# A nanobody against a tryptophan-rich protein from Nostoc

The binder covered a surface of strands, adjoining loops and a small stretch of helix on a tryptophan-rich protein from Nostoc, where aromatic and aliphatic side chains lay among charged ones. All structures and binding outcomes here came from prediction, and none was measured.

Target sequence, possibly one domain of the protein: MTKKQKFPYLLGSKWTAQKKVDGWRHFQVVNRKNQGKWVYAEMVAACDPKVRFWINAKLLQDNSQWQAGWQTLQQIDELQQS

Starting nanobody: QVQLVESGGGLVQAGDSLRLSCAASGRTSIISLMAWFRQAPGKEREFVAAINRSGGKTYYADSVRGRFTISKDNAKNTVNLRMNSLKSEDTAIYYCAAITFYFGNLYPLPEHYFYWGQGTQVTVSS

Computed backbone of the complex, before any changes:
């Protein structure tokens, strides 16, 4: 399954968090790091580059936590509130 | 981003108590859960205890339940591990770790912790 089981083009990929993370839902992967057998992604909020954190990239395969892509125009309006 | 520094390790005798501390600095507001792991020579890192951001939920490995207590010191932005009734099996390097995006029962799984301290040695002689 292309959306969850692979990390094609992980760097630069865009994601929407199901719950706000530090006030934001829209994130982009700006770095990756291999540590042991695991791949970690650095997530940065789309509208606030100071909001950033690392996660195990396998969590991006969990639709209950992360949705691929940034949501519709309504979500773009939410980003502009910052 | 986040730095974690452990302190309090040392050499003690079986039956003794010891208190480990983990000071968090940097962007600590992104931390959802802090935990202690330990690693004995030739073994995998194993979960010891965890505490959430508010301090209201704590988690323990079965091997330490009733002997170890994890707590937060809000005044010093530190997480402490009080270890009572120490056994030789508790000998290990103890690591402080933090998870920034917490979901479900991730607390015992070291692969979800990105931030780690350098570790502090605890040696329990019999």
């Amino acid at each position: 399954m292309t959306k969850k089981q692979k990390f094609p083009y992980l760097l630069g990929s865009k994601w929407t968090a199901q719950k706000k993370v530090d006030g934001w839902r829209h994130f982009q992967v700006v770095n990756r790091k291999n540590q042991g057998k695991w791949v970690y992604a650095e997530m940065v909020a789309a509208c606030d580059p100071k909001v950033r954190f690392w996660i195990n990239a396998k969590l991006l395969q969990d639709n209950s936590q992360w949705q691929a892509g940034w949501q519709t125009l309504q979500q773009i309006d939410e980003l502009q509130q910052s | 981003q986040v730095q974690l520094v452990e302190s309090g390790g040392g050499l003690v005798q079986a039956g003794d108590s010891l208190r480990l501390s983990c000071a968090a600095s940097g962007r600590t507001s992104i931390i959802s859960l802090m935990a202690w792991f330990r690693q004995a020579p030739g073994k995998e890192r194993e979960f010891v205890a965890a505490i959430n951001r508010s301090g209201g939920k704590t988690y323990y490995a079965d091997s330490v339940r009733g002997r170890f207590t994890i707590s937060k010191d809000n005044a010093k932005n530190t997480v402490n591990l009080r270890m009572n009734s120490l056994k030789s099996e508790d000998t290990a390097i103890y690591y402080c770790a933090a998870i920034t995006f917490y979901f479900g029962n991730l607390y015992p799984l070291p692969e979800h912790y990105f931030y780690w301290g350098q570790g502090t040695q605890v040696t329990v002689s019999s």

Numbering is sequential along each chain and follows no antibody scheme. Each mutant was made from the best design so far, called the reference, and compared with it.

## CDR3 and CDR1 along the target's strands

The R27V+F103Y+F114L mutant underperformed the starting design in predicted binding. Binder R27 had formed a salt bridge with target D22, F103 had rested on target Q65, and F114 had lain against target K33, Y40 and W54. The mutant could not be placed reliably, and no single replacement could be blamed.

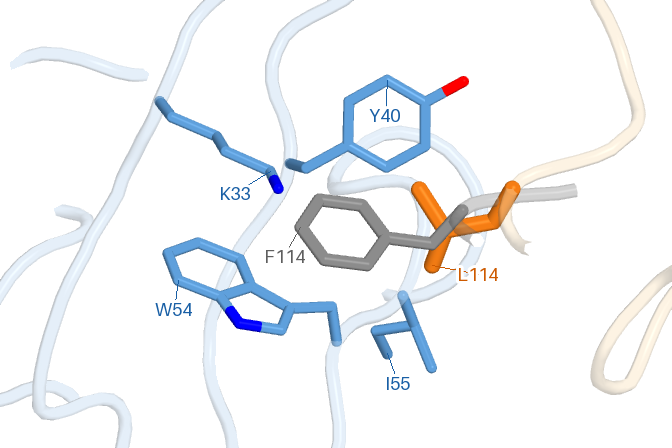
F114L is shown with the old side chain in gray, the new one in orange, and target K33, Y40, W54 and I55 in blue. Here and below, any dashes link polar atoms that lie close in one sampled model; the discussion ignores those that don't recur across predictions.

H112Y appeared inconsequential for modelled binding and was not kept. The histidine had touched target K58 and L59, while the tyrosine touched N56 and L59, apparently an even trade.

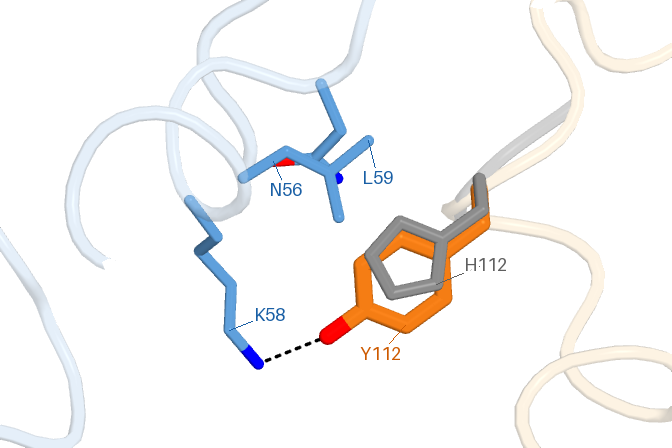
H112Y is shown with target N56, K58 and L59.

For S29M+E111G+H112Y, binding was expected to be far stronger, and this mutant became the reference. Binder M29 reached target D22, where serine had made no steady contact. G111 kept the backbone hydrogen bonds to target Y40 and N56 but gave up the glutamate's packing on W38 and salt bridge with K58. Y112 now lay against target W38, K58 and L59. Elsewhere, binder F101 gained target A17 and F27, and R27 hydrogen-bonded to the backbone of target K50. Since H112Y alone had been neutral, removing the glutamate may have made room for the tyrosine at W38, although the share due to S29M was not isolated.

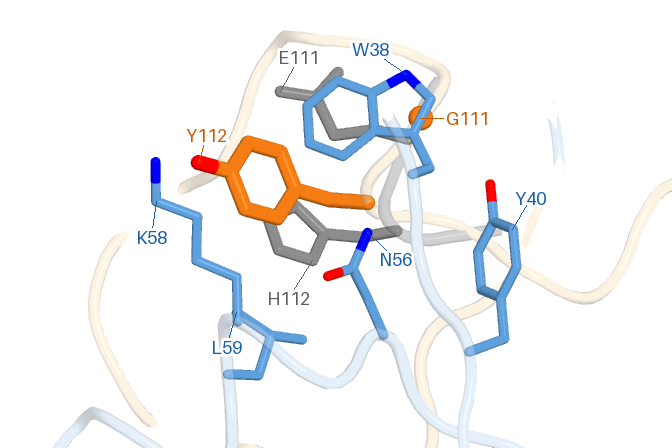
E111G and H112Y are shown with target W38, Y40, N56, K58 and L59.

F103M+F114V+Y115W was modelled next and appeared to impair binding severely. In the reference, binder F103 had contacted target K19 and V21, F114 had covered target Y40 and W54, and Y115 had leaned on W54 while hydrogen-bonding to its backbone. With these aromatics changed together, no dependable pose emerged.

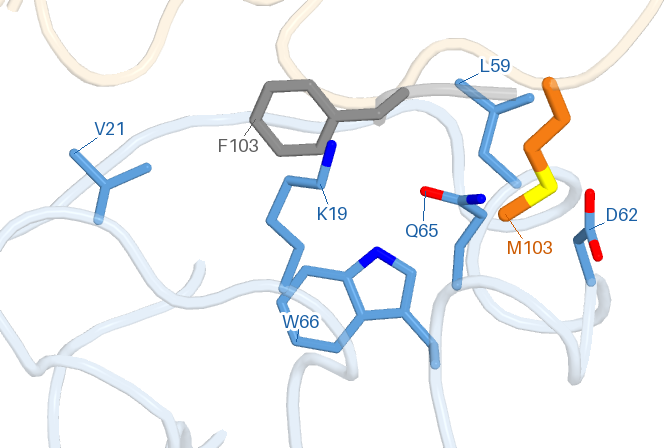
F103M is laid onto the reference pose near target K19, V21, Q65 and W66.

## The loops around target V21 and W54

Predicted affinity following L33A turned out higher, and the replacement was carried forward in the new reference. Neither leucine nor alanine at this CDR1 position made steady contact with the target, so the contacts did not explain the gain.

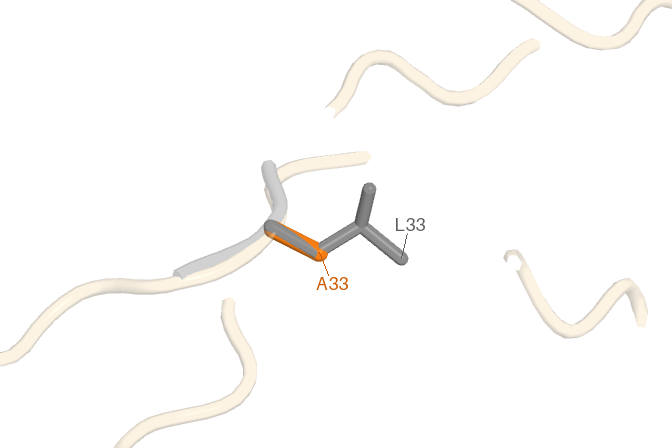
L33A is shown with no target residue close enough to be drawn.

For F101W, the computed verdict was neutral, and phenylalanine stayed. Binder F101 had sat among target A17, V21, F27, F53 and W66, with a backbone hydrogen bond to W66. Tryptophan kept all of this and added target W24, while binder M29 lost its contact with V21. This hydrophobic pocket seemed to accept a larger ring without rewarding it.

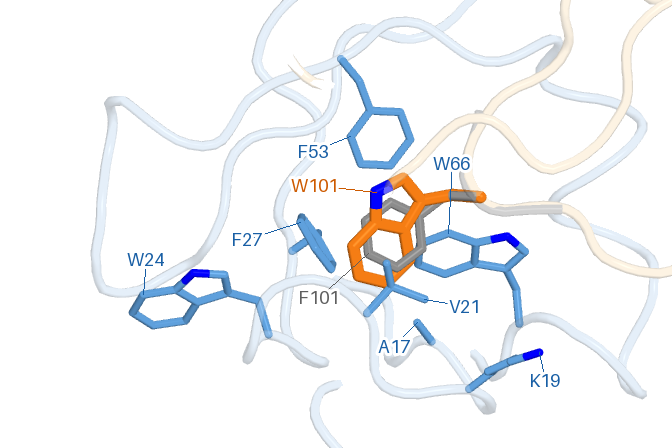
F101W is shown among target A17, V21, W24, F27, F53 and W66.

The Y113N+F114S+Y115P mutant fell far short of the reference in predicted binding. Binder Y113 had only grazed target Y40, but F114 and Y115 had together covered target Y40 and W54. No trustworthy pose was found, plausibly because small side chains could not replace the rings and proline constrained the backbone.

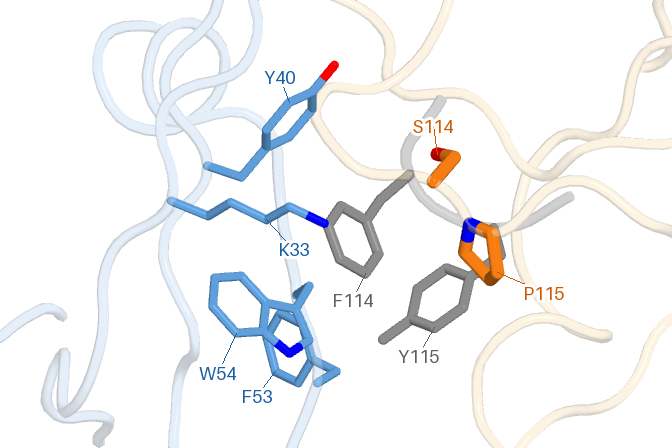
F114S and Y115P are laid onto the reference pose near target K33, Y40, F53 and W54.

R53W appeared detrimental to modelled binding. This CDR2 arginine had just brushed target V21, and tryptophan made no lasting contact, a difference too small to explain the loss.

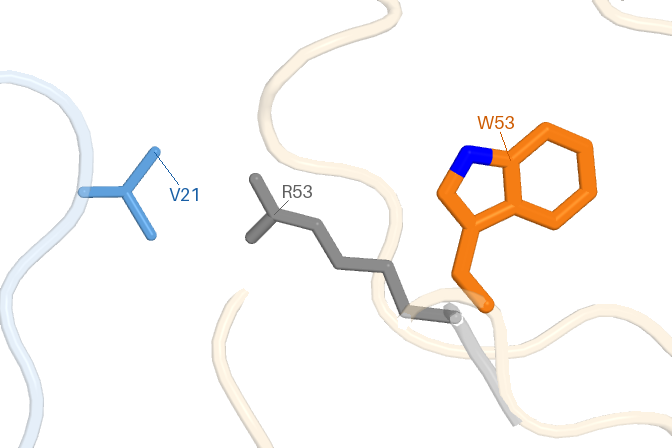
R53W is shown with target V21.

## The far end of CDR3

For Y115E, binding was expected to be far weaker than the reference's. The tyrosine had packed against target W54 and hydrogen-bonded to its backbone. The shorter, charged glutamate presumably could not reproduce that arrangement, and the mutant had no reliable pose.

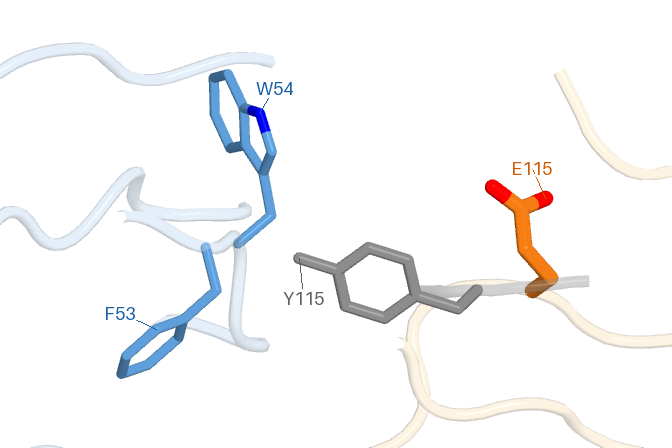
Y115E is shown with target F53 and W54.

When modelled, M29S+G111E+Y112F appeared to impair binding greatly. Binder S29 exchanged the methionine's packing on target V21 for a hydrogen bond to D22, and R27 regained its salt bridge with D22. E111 again occupied target W38, while F112 lay on target N56, K58 and L59. Binder F101 lost its backbone hydrogen bond to target W66, and Y102 lost its hold on target D62. This fitted the idea that positions 111 and 112 competed for W38, without proving it.

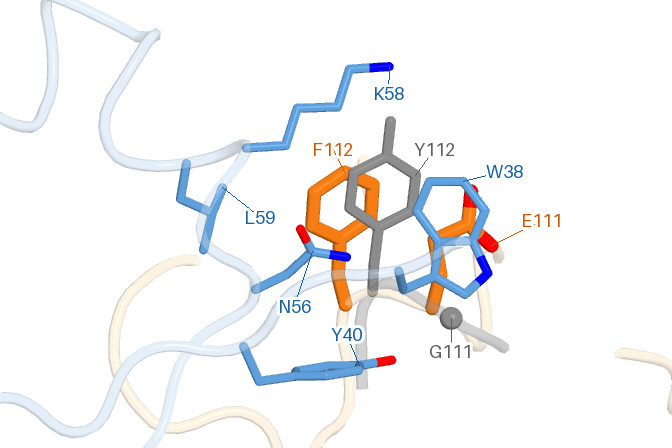
Y112F and G111E are shown with target W38, Y40, N56, K58 and L59.

Computed affinity following Y115R turned out far lower. Arginine can stack on rings and donate hydrogen bonds, but its flexible chain probably lacked the tyrosine's geometry at target W54. The complex could not be modelled with confidence.

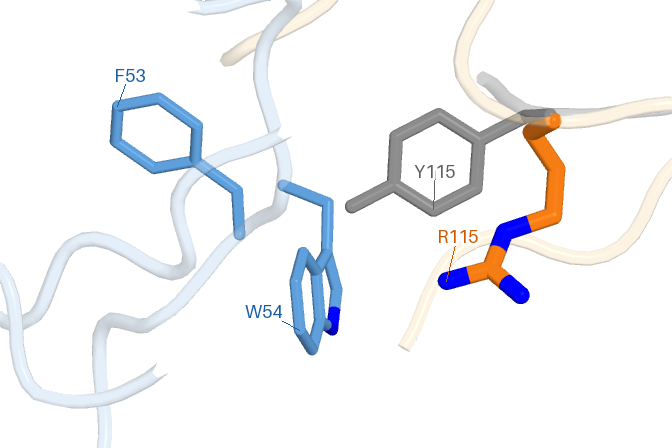
Y115R is laid onto the reference pose beside target F53 and W54.

For Y102T+G111T+Y115F, the predicted verdict was a large loss. Binder Y102 had lain against target L59, D62 and Q65 and hydrogen-bonded to D62. The replacements removed that ring, added a branched side chain where G111 had bonded to target Y40 and N56, and deleted the hydroxyl near target W54. No credible pose remained, and their effects could not be separated.

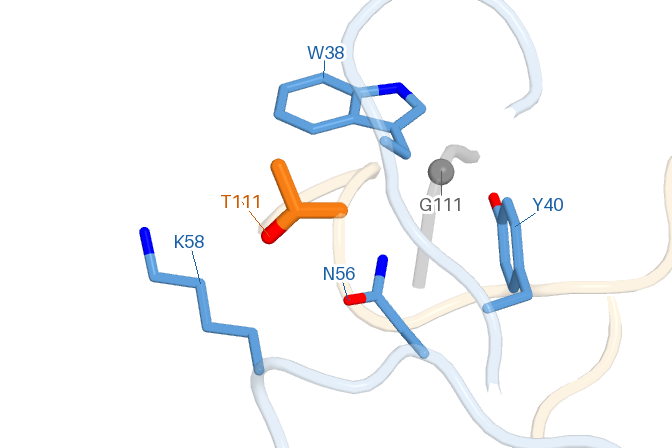
G111T is shown with target W38, Y40, N56 and K58.

## The hydrophobic pocket and its neighbouring strand

The I30V+F101L+Y112D mutant greatly underperformed the reference in predicted binding. Binder V30 still touched target F53, but L101 retained only W66 from the target's pocket. D112 traded the tyrosine's packing for a salt bridge with target K58, and binder M29 and Y102 also lost contacts. New contacts, including a hydrogen bond from binder Y107 to target Q65, apparently did not make up for the lost packing.

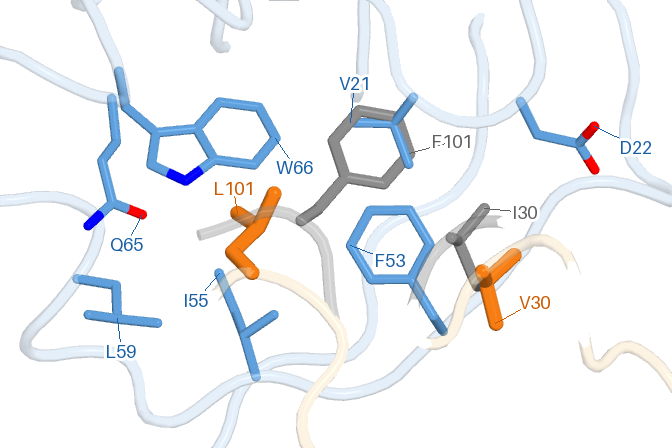
F101L and I30V are shown with target residues including V21, F53, I55 and W66.

F103L+Y107T+Y113S appeared highly detrimental to modelled binding. Binder F103 had rested on target K19 and V21, Y107 on target L59, and Y113 only lightly on target Y40. The mutant had no convincing placement. These rings may have supported the shape of CDR3 as well as touching the target.

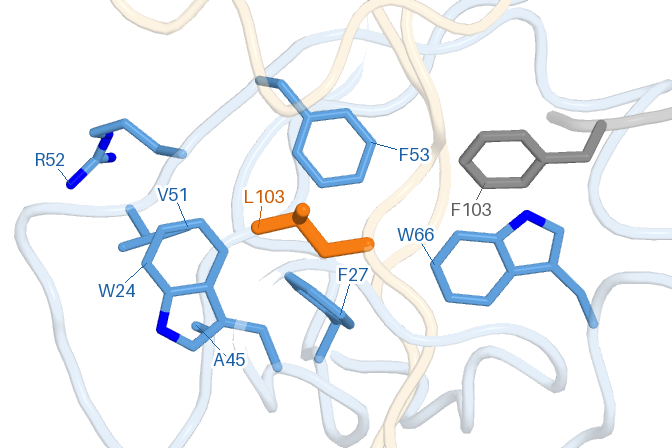
F103L is laid onto the reference pose with target residues including W24, F27, F53 and W66.

For I30L, binding was expected to be on par with the reference's, and isoleucine stayed. Both side chains touched target F53, and binder R27 gained packing on target K50. Either aliphatic shape seemed adequate here.

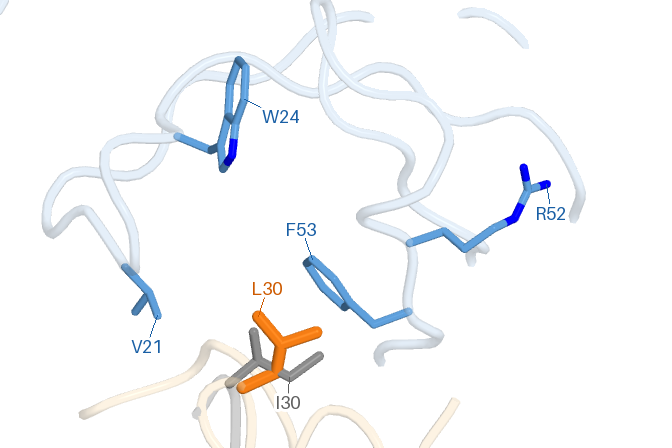
I30L is shown with target V21, W24, R52 and F53.

In the model, Y115K appeared to impair binding severely. Lysine offered a flexible, charged chain where a rigid phenol had met target W54 and its backbone. Like arginine, it gave no dependable pose, probably for the same reason.

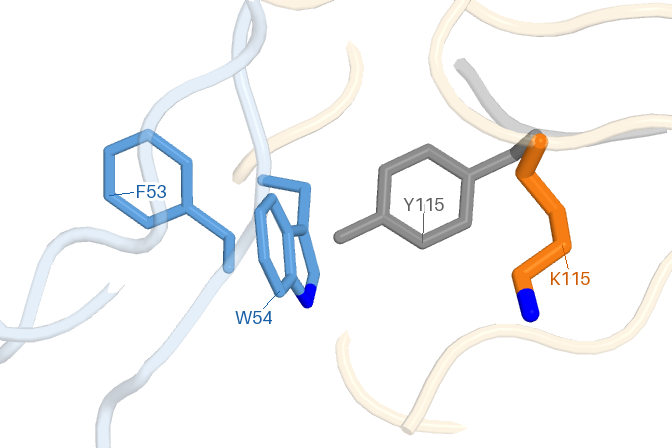
Y115K is laid onto the reference pose beside target F53 and W54.

Predicted affinity following F101D turned out far lower. The aspartate left the pocket for target L59, and the pose shifted. Binder Y102 moved from target L59 to V21, while R27 and M29 lost target V51 and V21, respectively. The likely cause was the cost of burying a charge among nonpolar side chains.

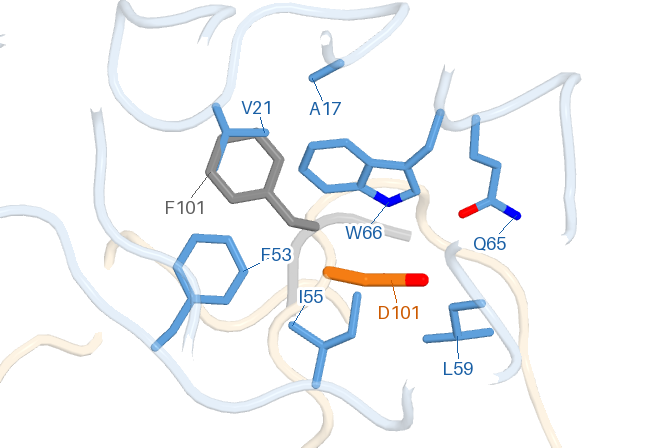
F101D is shown with target residues including A17, V21, F53, L59 and W66.

For Y115F, the computed verdict was a large loss. Removing only the hydroxyl left the binder without a reliable pose. This suggested that the hydrogen bond to the backbone of target W54 mattered greatly and that a ring alone was insufficient.

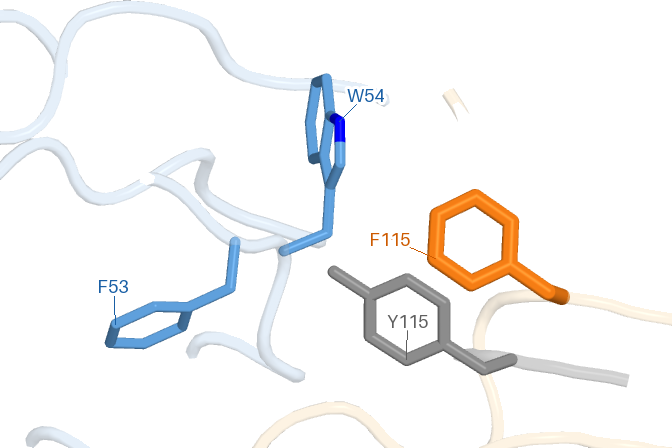
Y115F is shown with target F53 and W54.

## The whole interface

The best design was S29M+L33A+E111G+H112Y. Its predicted binding was far better than the starting nanobody's, and its interface was modelled with moderate confidence.

Final sequence: QVQLVESGGGLVQAGDSLRLSCAASGRTMIISAMAWFRQAPGKEREFVAAINRSGGKTYYADSVRGRFTISKDNAKNTVNLRMNSLKSEDTAIYYCAAITFYFGNLYPLPGYYFYWGQGTQVTVSS

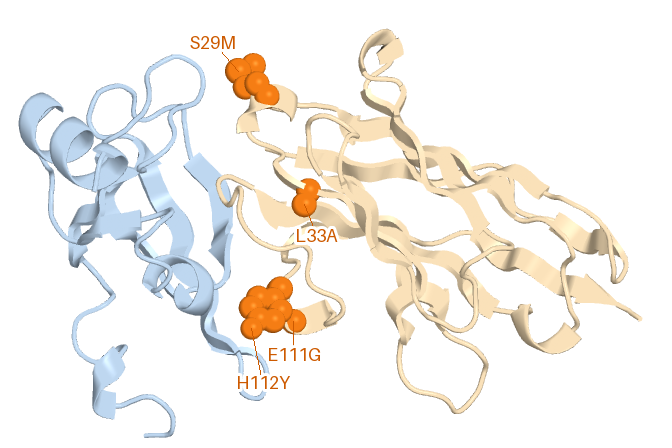
The final complex is shown with the target in pale blue, the binder in pale orange, and side chains that differ from the start as orange spheres.

The predictions favored an interface carried by CDR3 aromatics. The clearest requirements were tyrosine at binder position 115, against target W54 and its backbone, and phenylalanine or tryptophan at 101, in the pocket of target A17, V21, F27, F53 and W66. Glycine at 111 with tyrosine at 112 suited the target patch around W38, K58 and L59. That pairing, like binder M29, Y102, F103, Y107 and F114, was supported only by combined replacements. Outside CDR3, the predictions preferred alanine to leucine at 33 and arginine to tryptophan at 53, and accepted isoleucine or leucine at 30. They disfavored putting an acid in the pocket, replacing Y115 even with phenylalanine, and stripping several rings from CDR3 at once.